Nanobody design against a DUF3168 domain-containing protein

The target is a DUF3168 domain-containing protein, with this sequence: MIDVESQIYTPIAVALRETFPGIDVSGEYVKAPSAFPHVSIVEQDNYPTLEHLSTSDKEQFATLMYEVNVYSNKSTSKKSQCRNIMKVIDDLMYQRNFTRISLSPIPNLENASIYRLVARYRAETDGTNLYRR

The site lies mostly on two helices, with some residues from neighboring loops. The binder is a 121-residue nanobody, whose variable loops are CDR1, CDR2 and CDR3. Its starting sequence is: QVQLVESGGGLVQAGGSLRLSCAASGRSLSSYNVGWFRQAPGKEREFVAVVYSYGGSTDYAHSVKGRFTISRDNAKNTVYLQMNSLKPEDTAVYYCAVLIVLGDGGIRRYWGQGTQVTVSS

The two are predicted to dock like this:
Amino acid sequence: MIDVESQIYTPIAVALRETFPGIDVSGEYVKAPSAFPHVSIVEQDNYPTLEHLSTSDKEQFATLMYEVNVYSNKSTSKKSQCRNIMKVIDDLMYQRNFTRISLSPIPNLENASIYRLVARYRAETDGTNLYRR
Amino acid sequence: QVQLVESGGGLVQAGGSLRLSCAASGRSLSSYNVGWFRQAPGKEREFVAVVYSYGGSTDYAHSVKGRFTISRDNAKNTVYLQMNSLKPEDTAVYYCAVLIVLGDGGIRRYWGQGTQVTVSS
């Protein structure tokens, strides 16, 4: 099974922390972040069902799904901040053969000063490599 | 490849101002994050300011926020650092850099040669 922490989460978290001073990055969903900008990068795939055939192990594939949330409260540039952050994530996901299947702003009804941008990514895996589908 | 040339450094009294320029050739800066960094004698190179590729967003080191302003002029393929209210502790060689995200999540920085800023008390 592919190590999603080392191959997906860690490279993205490193790039974000090196690019955006003070950014708060989590591998777990945070309902109401207290530090901004905030990014969560969370696997949403159900664990794949692997079928093992004695002559064709390489026919076994699983789907990996990620949800990425980016939050900003930067008063004059919160939309731009979120888009710059998402650009870094998008580039690294693309390099790992993920396809972005959605990108949407989500209103924060409890605090309108917070801008939230959500993206979803999908790739296929054979347990060793990632494939764009 | 991008080549970066810094200019505008010099000697200035405390409280004074300077504007640094980072002119690029070879590639357009408009699609890159561009930063200013500085290195004082005997110290590690430190972050000063960055202008991001989308929307002109910026960030600053805490020590310069409110005094320094980074800006971009895509028509001249140049990034500026306006430095106001200069202090002796701002004395350093200032470098601009284009920031490239690598596959391992690291950042490669393509550096200019630097320009000296000296602030006398």

Residues are numbered sequentially along each chain, not by an antibody convention. Every structure described here, and every gain, loss or lack of change, is a computed estimate rather than a measurement. Each trial makes one replacement in the working design, meaning the best design so far, and is judged against it. At the outset, the nanobody cannot be placed on the target with confidence.

Trial 1 changes Leu99 to Asn in the binder's CDR3, and is expected to help greatly. The nanobody now has a defined placement, with Asn99 hydrogen bonded to target Thr19. An amide can pair with a threonine hydroxyl as leucine cannot, which may help settle this otherwise poorly anchored design, although there are no reliable earlier contacts to compare. Asn99 is carried forward.

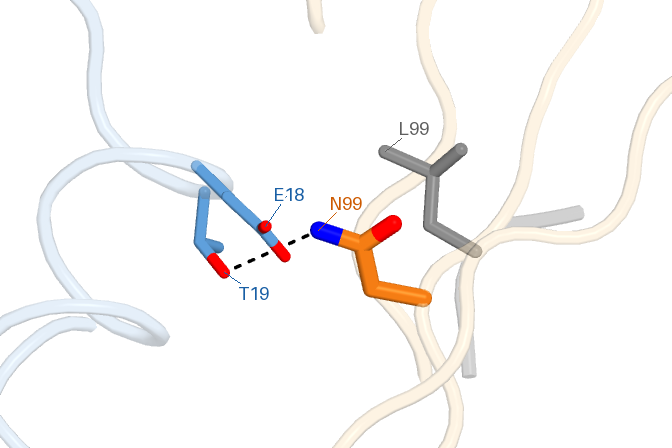
Leu99 to Asn near target Glu18 and Thr19, with the old side chain in gray, the new one in orange and target residues in blue. Here and below, any dashes link polar atoms that lie close in one sampled model; a bond that most other predictions lack is treated as absent in the text.

Trial 2, Tyr52 to Phe in CDR2, is expected to hurt badly. The tyrosine rests against target Phe20 and Asn84, whereas the variant has no dependable placement. Only the hydroxyl is removed, so an aromatic ring alone appears insufficient. Tyr52 shows no hydrogen bond to the target in the working design, so the contacts do not explain why the hydroxyl matters. Tyr52 stays.

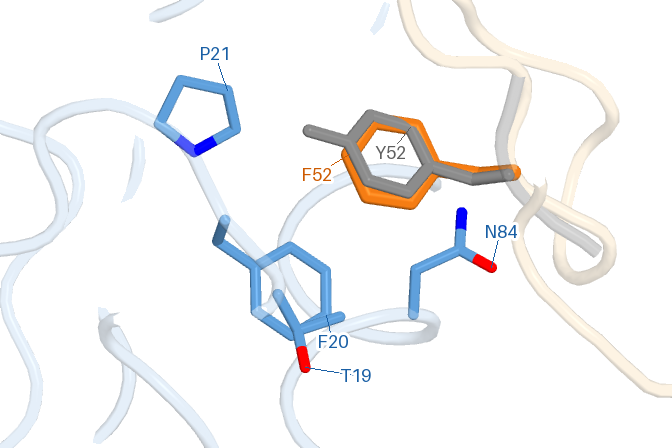
Tyr52 to Phe, laid onto the earlier design's pose, with target Thr19, Phe20, Pro21 and Asn84.

In trial 3, changing Tyr54 to Glu in CDR2 is expected to hurt. The tyrosine lies against target Ser80 and Arg83, and its backbone hydrogen bonds to Asn84. Glutamate keeps that bond, adds a backbone bond to Ser80, touches Asn84 and forms a salt bridge with Arg83. Nearby, binder Ser53 gains hydrogen bonds to target Asn84 and Lys87, while binder Ser57 switches from Asn84 to Ser80. These polar gains may not repay the loss of a broad ring over the helix, since polar groups must shed water to pair up. The replacement is dropped.

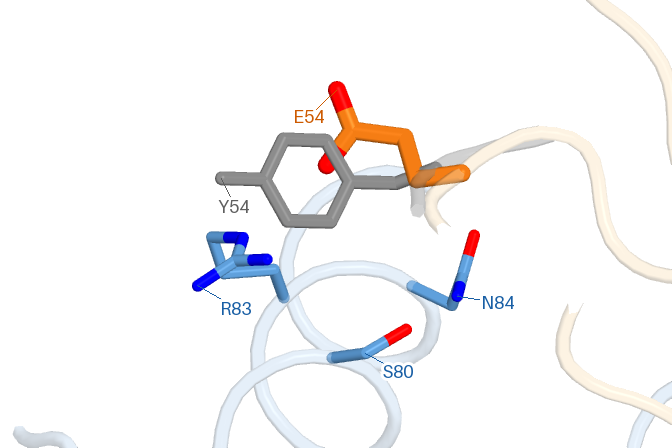
Tyr54 to Glu beside target Ser80, Arg83 and Asn84.

Trial 4 takes Tyr54 to Trp, which is expected to hurt severely. The tyrosine's fit against target Ser80 and Arg83 gives way to a complex too uncertain to interpret. Tryptophan is bulkier and lacks the hydroxyl. Together with the glutamate result, this suggests that the surface suits tyrosine's particular shape and polarity, and Tyr54 is retained.

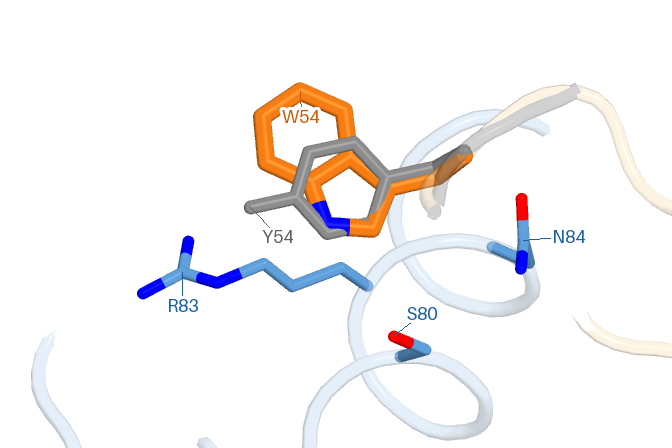
Tyr54 to Trp, shown with target Ser80, Arg83 and Asn84.

Tyr52 to Glu, in trial 5, is expected to hurt a great deal. Without the ring that meets target Phe20 and Asn84, the nanobody again lacks a convincing placement. A carboxylate is plausibly a poor neighbor for Phe20, but phenylalanine fares badly here too, so the position may need both the ring and its polar tip. The working design is unchanged.

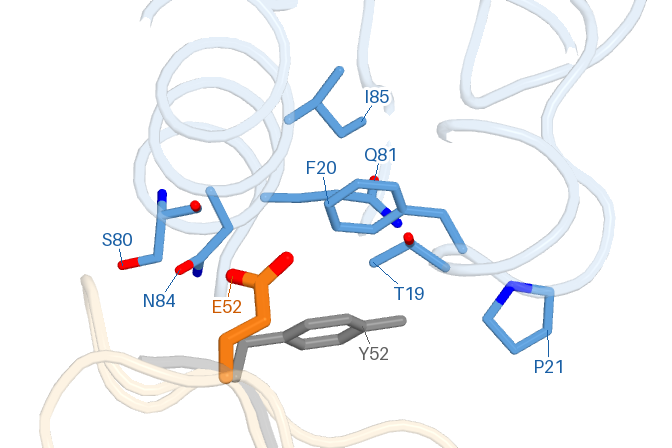
Tyr52 to Glu, overlaid on the earlier pose, among target residues including Phe20, Pro21, Gln81 and Asn84.

Trial 6 changes Arg109 to Val in CDR3 and is expected to hurt heavily. Arginine donates a hydrogen bond to the backbone of target Glu18, while the valine variant cannot be positioned reliably. A short, branched hydrocarbon has neither the reach nor the donor groups for that bond, which is a likely reason for the loss. Arg109 remains.

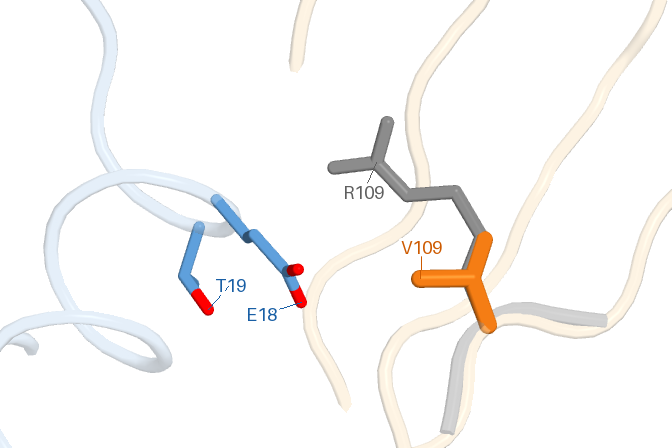
Arg109 to Val, superimposed on the earlier pose, near target Glu18 and Thr19.

For trial 7, Gly103 to Asn in CDR3, the expected effect is negligible. Both residues only graze target Gln95. There seems to be room for a side chain here, but the amide finds no partner, and the working design keeps glycine.

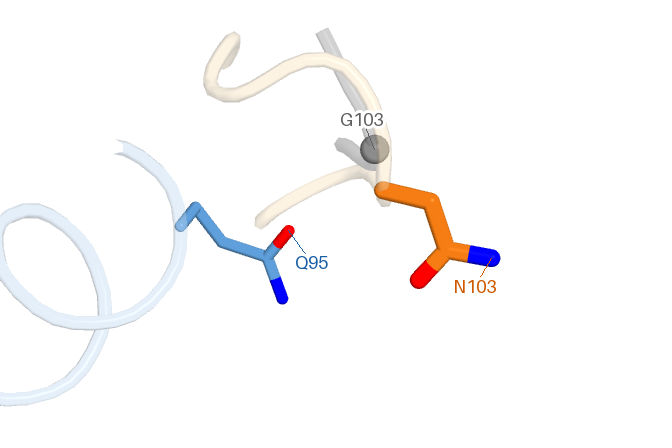
Gly103 to Asn next to target Gln95.

Trial 8 changes Ser57 to Asp in CDR2, a replacement expected to help substantially. Serine hydrogen bonds to target Asn84. Aspartate instead lies against target Lys74, forms a salt bridge with it and hydrogen bonds to Ser77. Binder Asp59 already pairs with Lys74, so the new carboxylate probably strengthens an acidic hold on this target loop. Asp57 joins Asn99 in the working design.

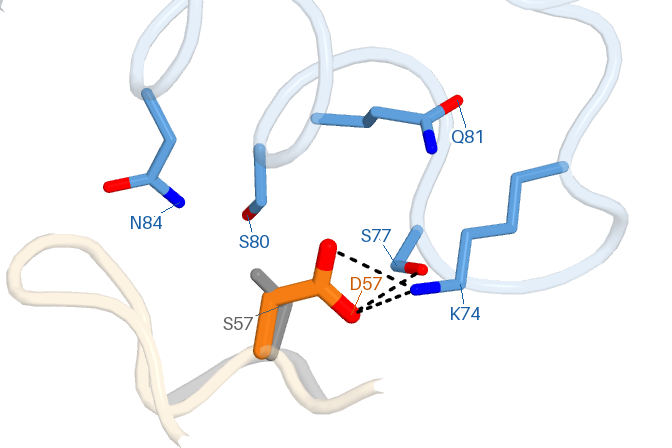
Ser57 to Asp with target Lys74, Ser77, Ser80, Gln81 and Asn84.

In trial 9, Asn33 to Leu in CDR1 is expected to hurt sharply. Asparagine sits against target Thr19. Leucine reaches both Thr19 and Phe20, but the binder's framework residue Phe47 loses its contact with target Pro21. The more hydrophobic side chain may win its local contact by shifting the nanobody away from a better overall fit. Asn33 is kept.

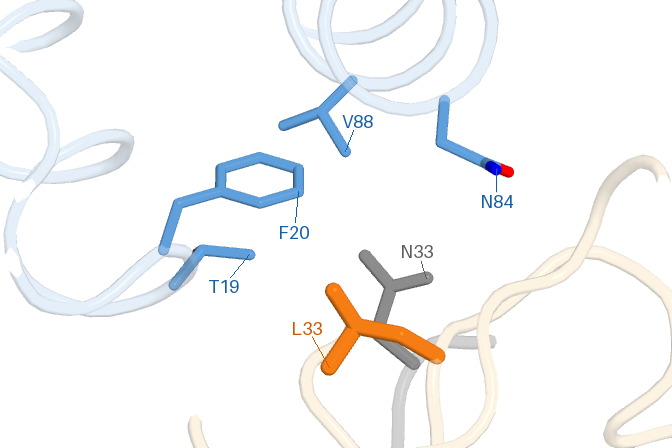
Asn33 to Leu beside target Thr19, Phe20, Asn84 and Val88.

Trial 10, Gly103 to Ser, is expected to make little difference. Serine brushes target Gln95 just as glycine does. As with asparagine, a polar side chain seems to gain nothing at this edge of the interface, and it is not adopted.

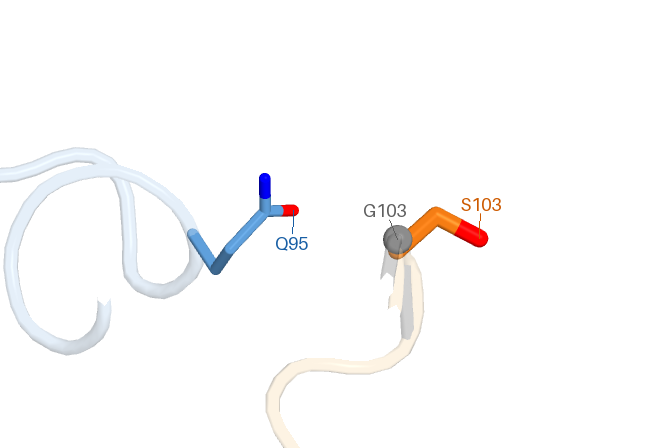
Gly103 to Ser near target Gln95.

Changing Asp59 to Pro in CDR2, in trial 11, is expected to hurt greatly. Aspartate touches target Pro21 and forms a salt bridge with Lys74, linking two loops of the site. With proline, no trustworthy arrangement emerges. Proline removes the charge and also constrains the backbone, and this trial cannot separate those effects. Asp59 stays.

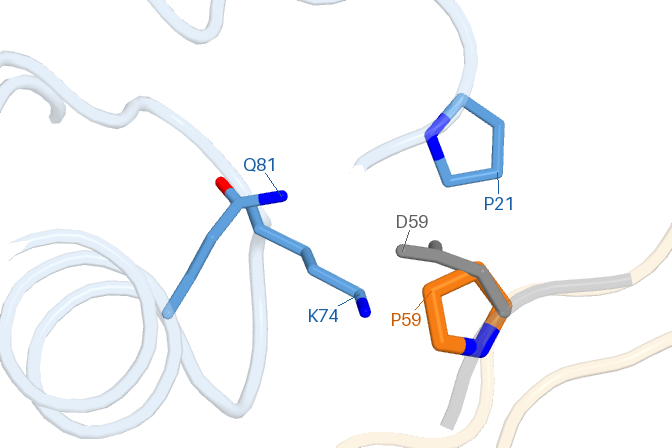
Asp59 to Pro, laid onto the earlier pose, with target Pro21, Lys74 and Gln81.

Trial 12 takes Arg109 to Tyr and is expected to hurt. The hydrogen bond to the backbone of target Glu18 dwindles to a glancing contact, and a new bond from binder Tyr54 to target Arg83 does not make up the difference. Read alongside the valine result, this suggests that bulk cannot stand in for arginine's long, flexible reach to that backbone. Arginine is retained.

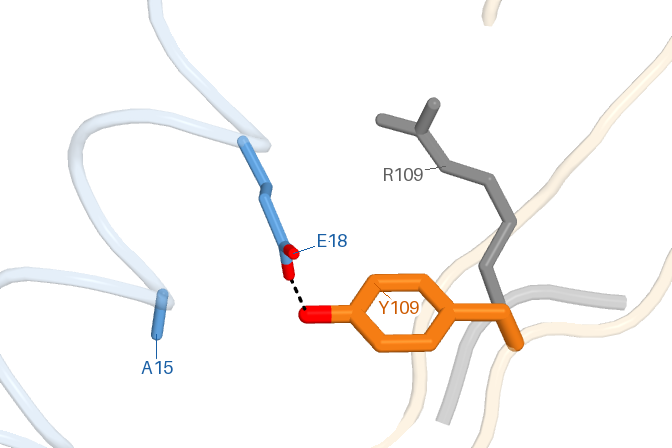
Arg109 to Tyr beside target Ala15 and Glu18.

In trial 13, Asn99 to Gln is expected to neither help nor hurt appreciably. The longer amide preserves the hydrogen bond to target Thr19 and also presses against that residue, while binder Asn33 loses its own contact with it. This looks like an even trade, and Asn99 remains.

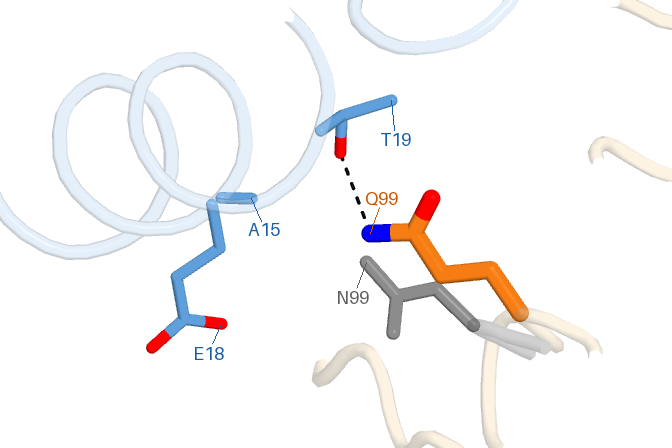
Asn99 to Gln with target Ala15, Glu18 and Thr19.

Trial 14 changes Asn99 to Leu, restoring the starting residue, and is expected to have little effect. Leucine makes no consistent target contact, so the bond from this position to Thr19 disappears. Binder Asn33 also leaves Thr19, and binder Val101 leaves target Asp91. In exchange, binder Tyr52 bonds to the backbone of Thr19. The backbone of binder Gly103 takes over the bond to target Arg96 from Gly105, which now pairs with the backbone of target Ala15.

This qualifies the first trial. Asn99 matters greatly when position 57 is serine, but hardly at all when it is aspartate, perhaps because the hold on Lys74 is then enough to settle the nanobody while CDR3 rearranges. The working design still keeps Asn99.

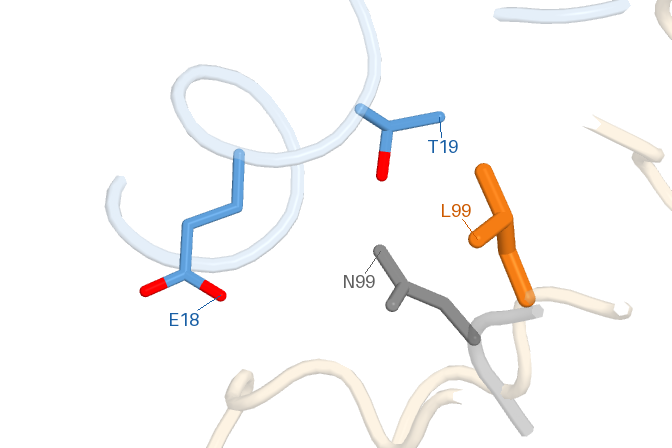
Asn99 to Leu near target Glu18 and Thr19.

Thr58 to Lys, the CDR2 replacement in trial 15, is expected to be about neutral. Either residue hydrogen bonds to target Lys74 through its own backbone, which probably explains why a different side chain is tolerated. Threonine is left in place.

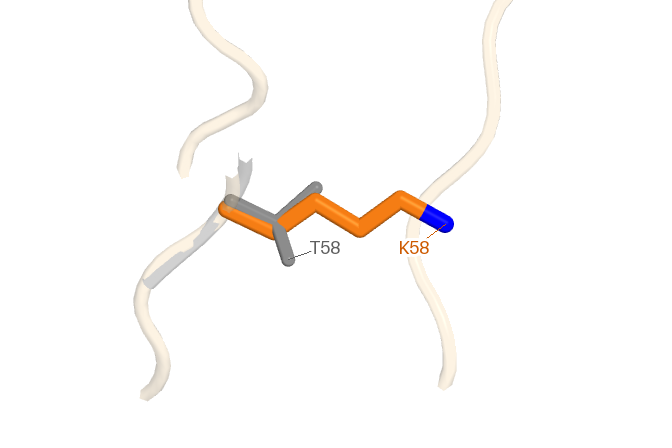
Thr58 to Lys, with no target residue close enough to be drawn.

Trial 16 changes Ile107 to Arg in CDR3, with no appreciable change expected. Isoleucine contacts target Ala15. Arginine keeps that contact, bonds to the Ala15 backbone and to Thr19, reaches Leu92 and forms a salt bridge with Glu18. However, binder Asn99 loses its bond to Thr19, and binder Val101 moves from target Asp91 to Gln95. The gains may be offset by this reshuffling and by the cost of immobilizing a long, charged side chain. Ile107 is kept.

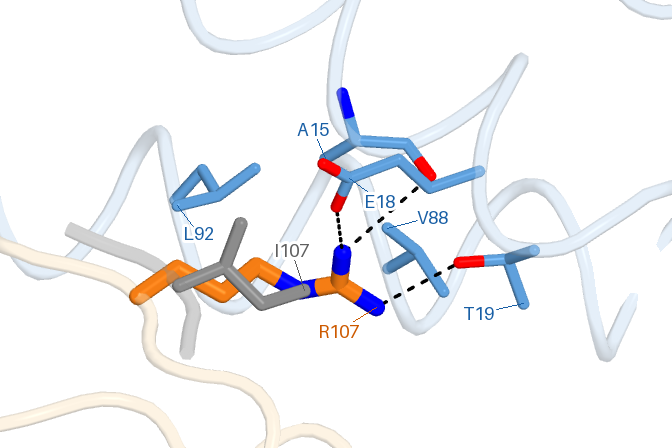
Ile107 to Arg among target Ala15, Glu18, Thr19, Val88 and Leu92.

In trial 17, Leu102 to Val in CDR3 is expected to leave the design much as it is. Leucine only skims target Gln95, whereas valine hydrogen bonds to it through the backbone. A bond at this margin apparently adds little, and the replacement is not carried forward.

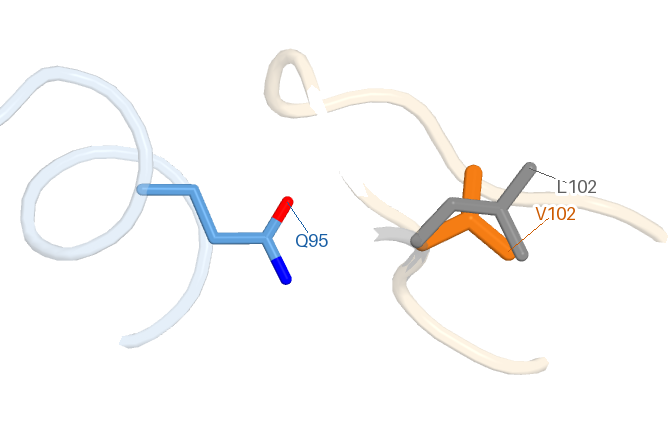
Leu102 to Val next to target Gln95.

The best design overall combines Leu99 to Asn with Ser57 to Asp. It is predicted to be far better than the start and has a confidently modelled interface. Its sequence is: QVQLVESGGGLVQAGGSLRLSCAASGRSLSSYNVGWFRQAPGKEREFVAVVYSYGGDTDYAHSVKGRFTISRDNAKNTVYLQMNSLKPEDTAVYYCAVNIVLGDGGIRRYWGQGTQVTVSS

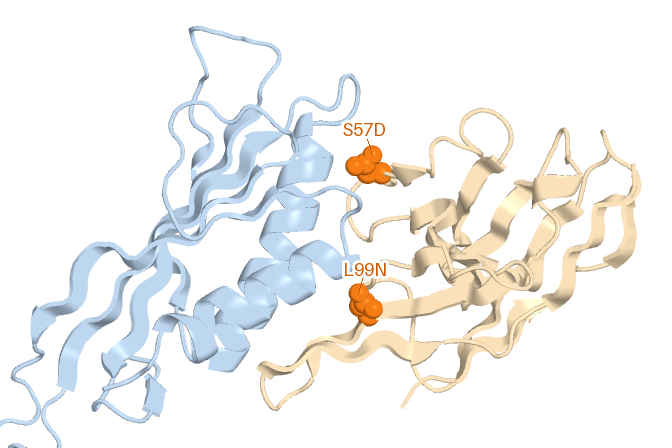
The whole final complex, with the target in pale blue, the binder in pale orange and the side chains that differ from the start as orange spheres.

The predictions favor a binder that meets target Lys74 with acidic side chains, here Asp57 and Asp59, supported by the backbone of residue 58. They favor tyrosine at binder position 52, against target Phe20 and Asn84, and at 54, against Ser80 and Arg83. Toward the other helix, they favor a small polar Asn33 beside target Thr19 and a long hydrogen bond donor, Arg109, for the Glu18 backbone. Binder Phe47 and Val50 cover target Pro21, Val101 meets Asp91 and Leu92, and Gly105 bonds to Arg96, though no trial tests those positions directly.

Asparagine at binder position 99 is favored over leucine before Asp57 is present, but with Asp57, glutamine or leucine does about as well. Positions 58, 102, 103 and 107 tolerate the replacements tried without benefiting. The predictions argue against exchanging either tyrosine for glutamate or the other aromatics tried, and against leucine at 33, proline at 59, and valine or tyrosine at 109. They favor preserving these existing fits over simply adding contacts.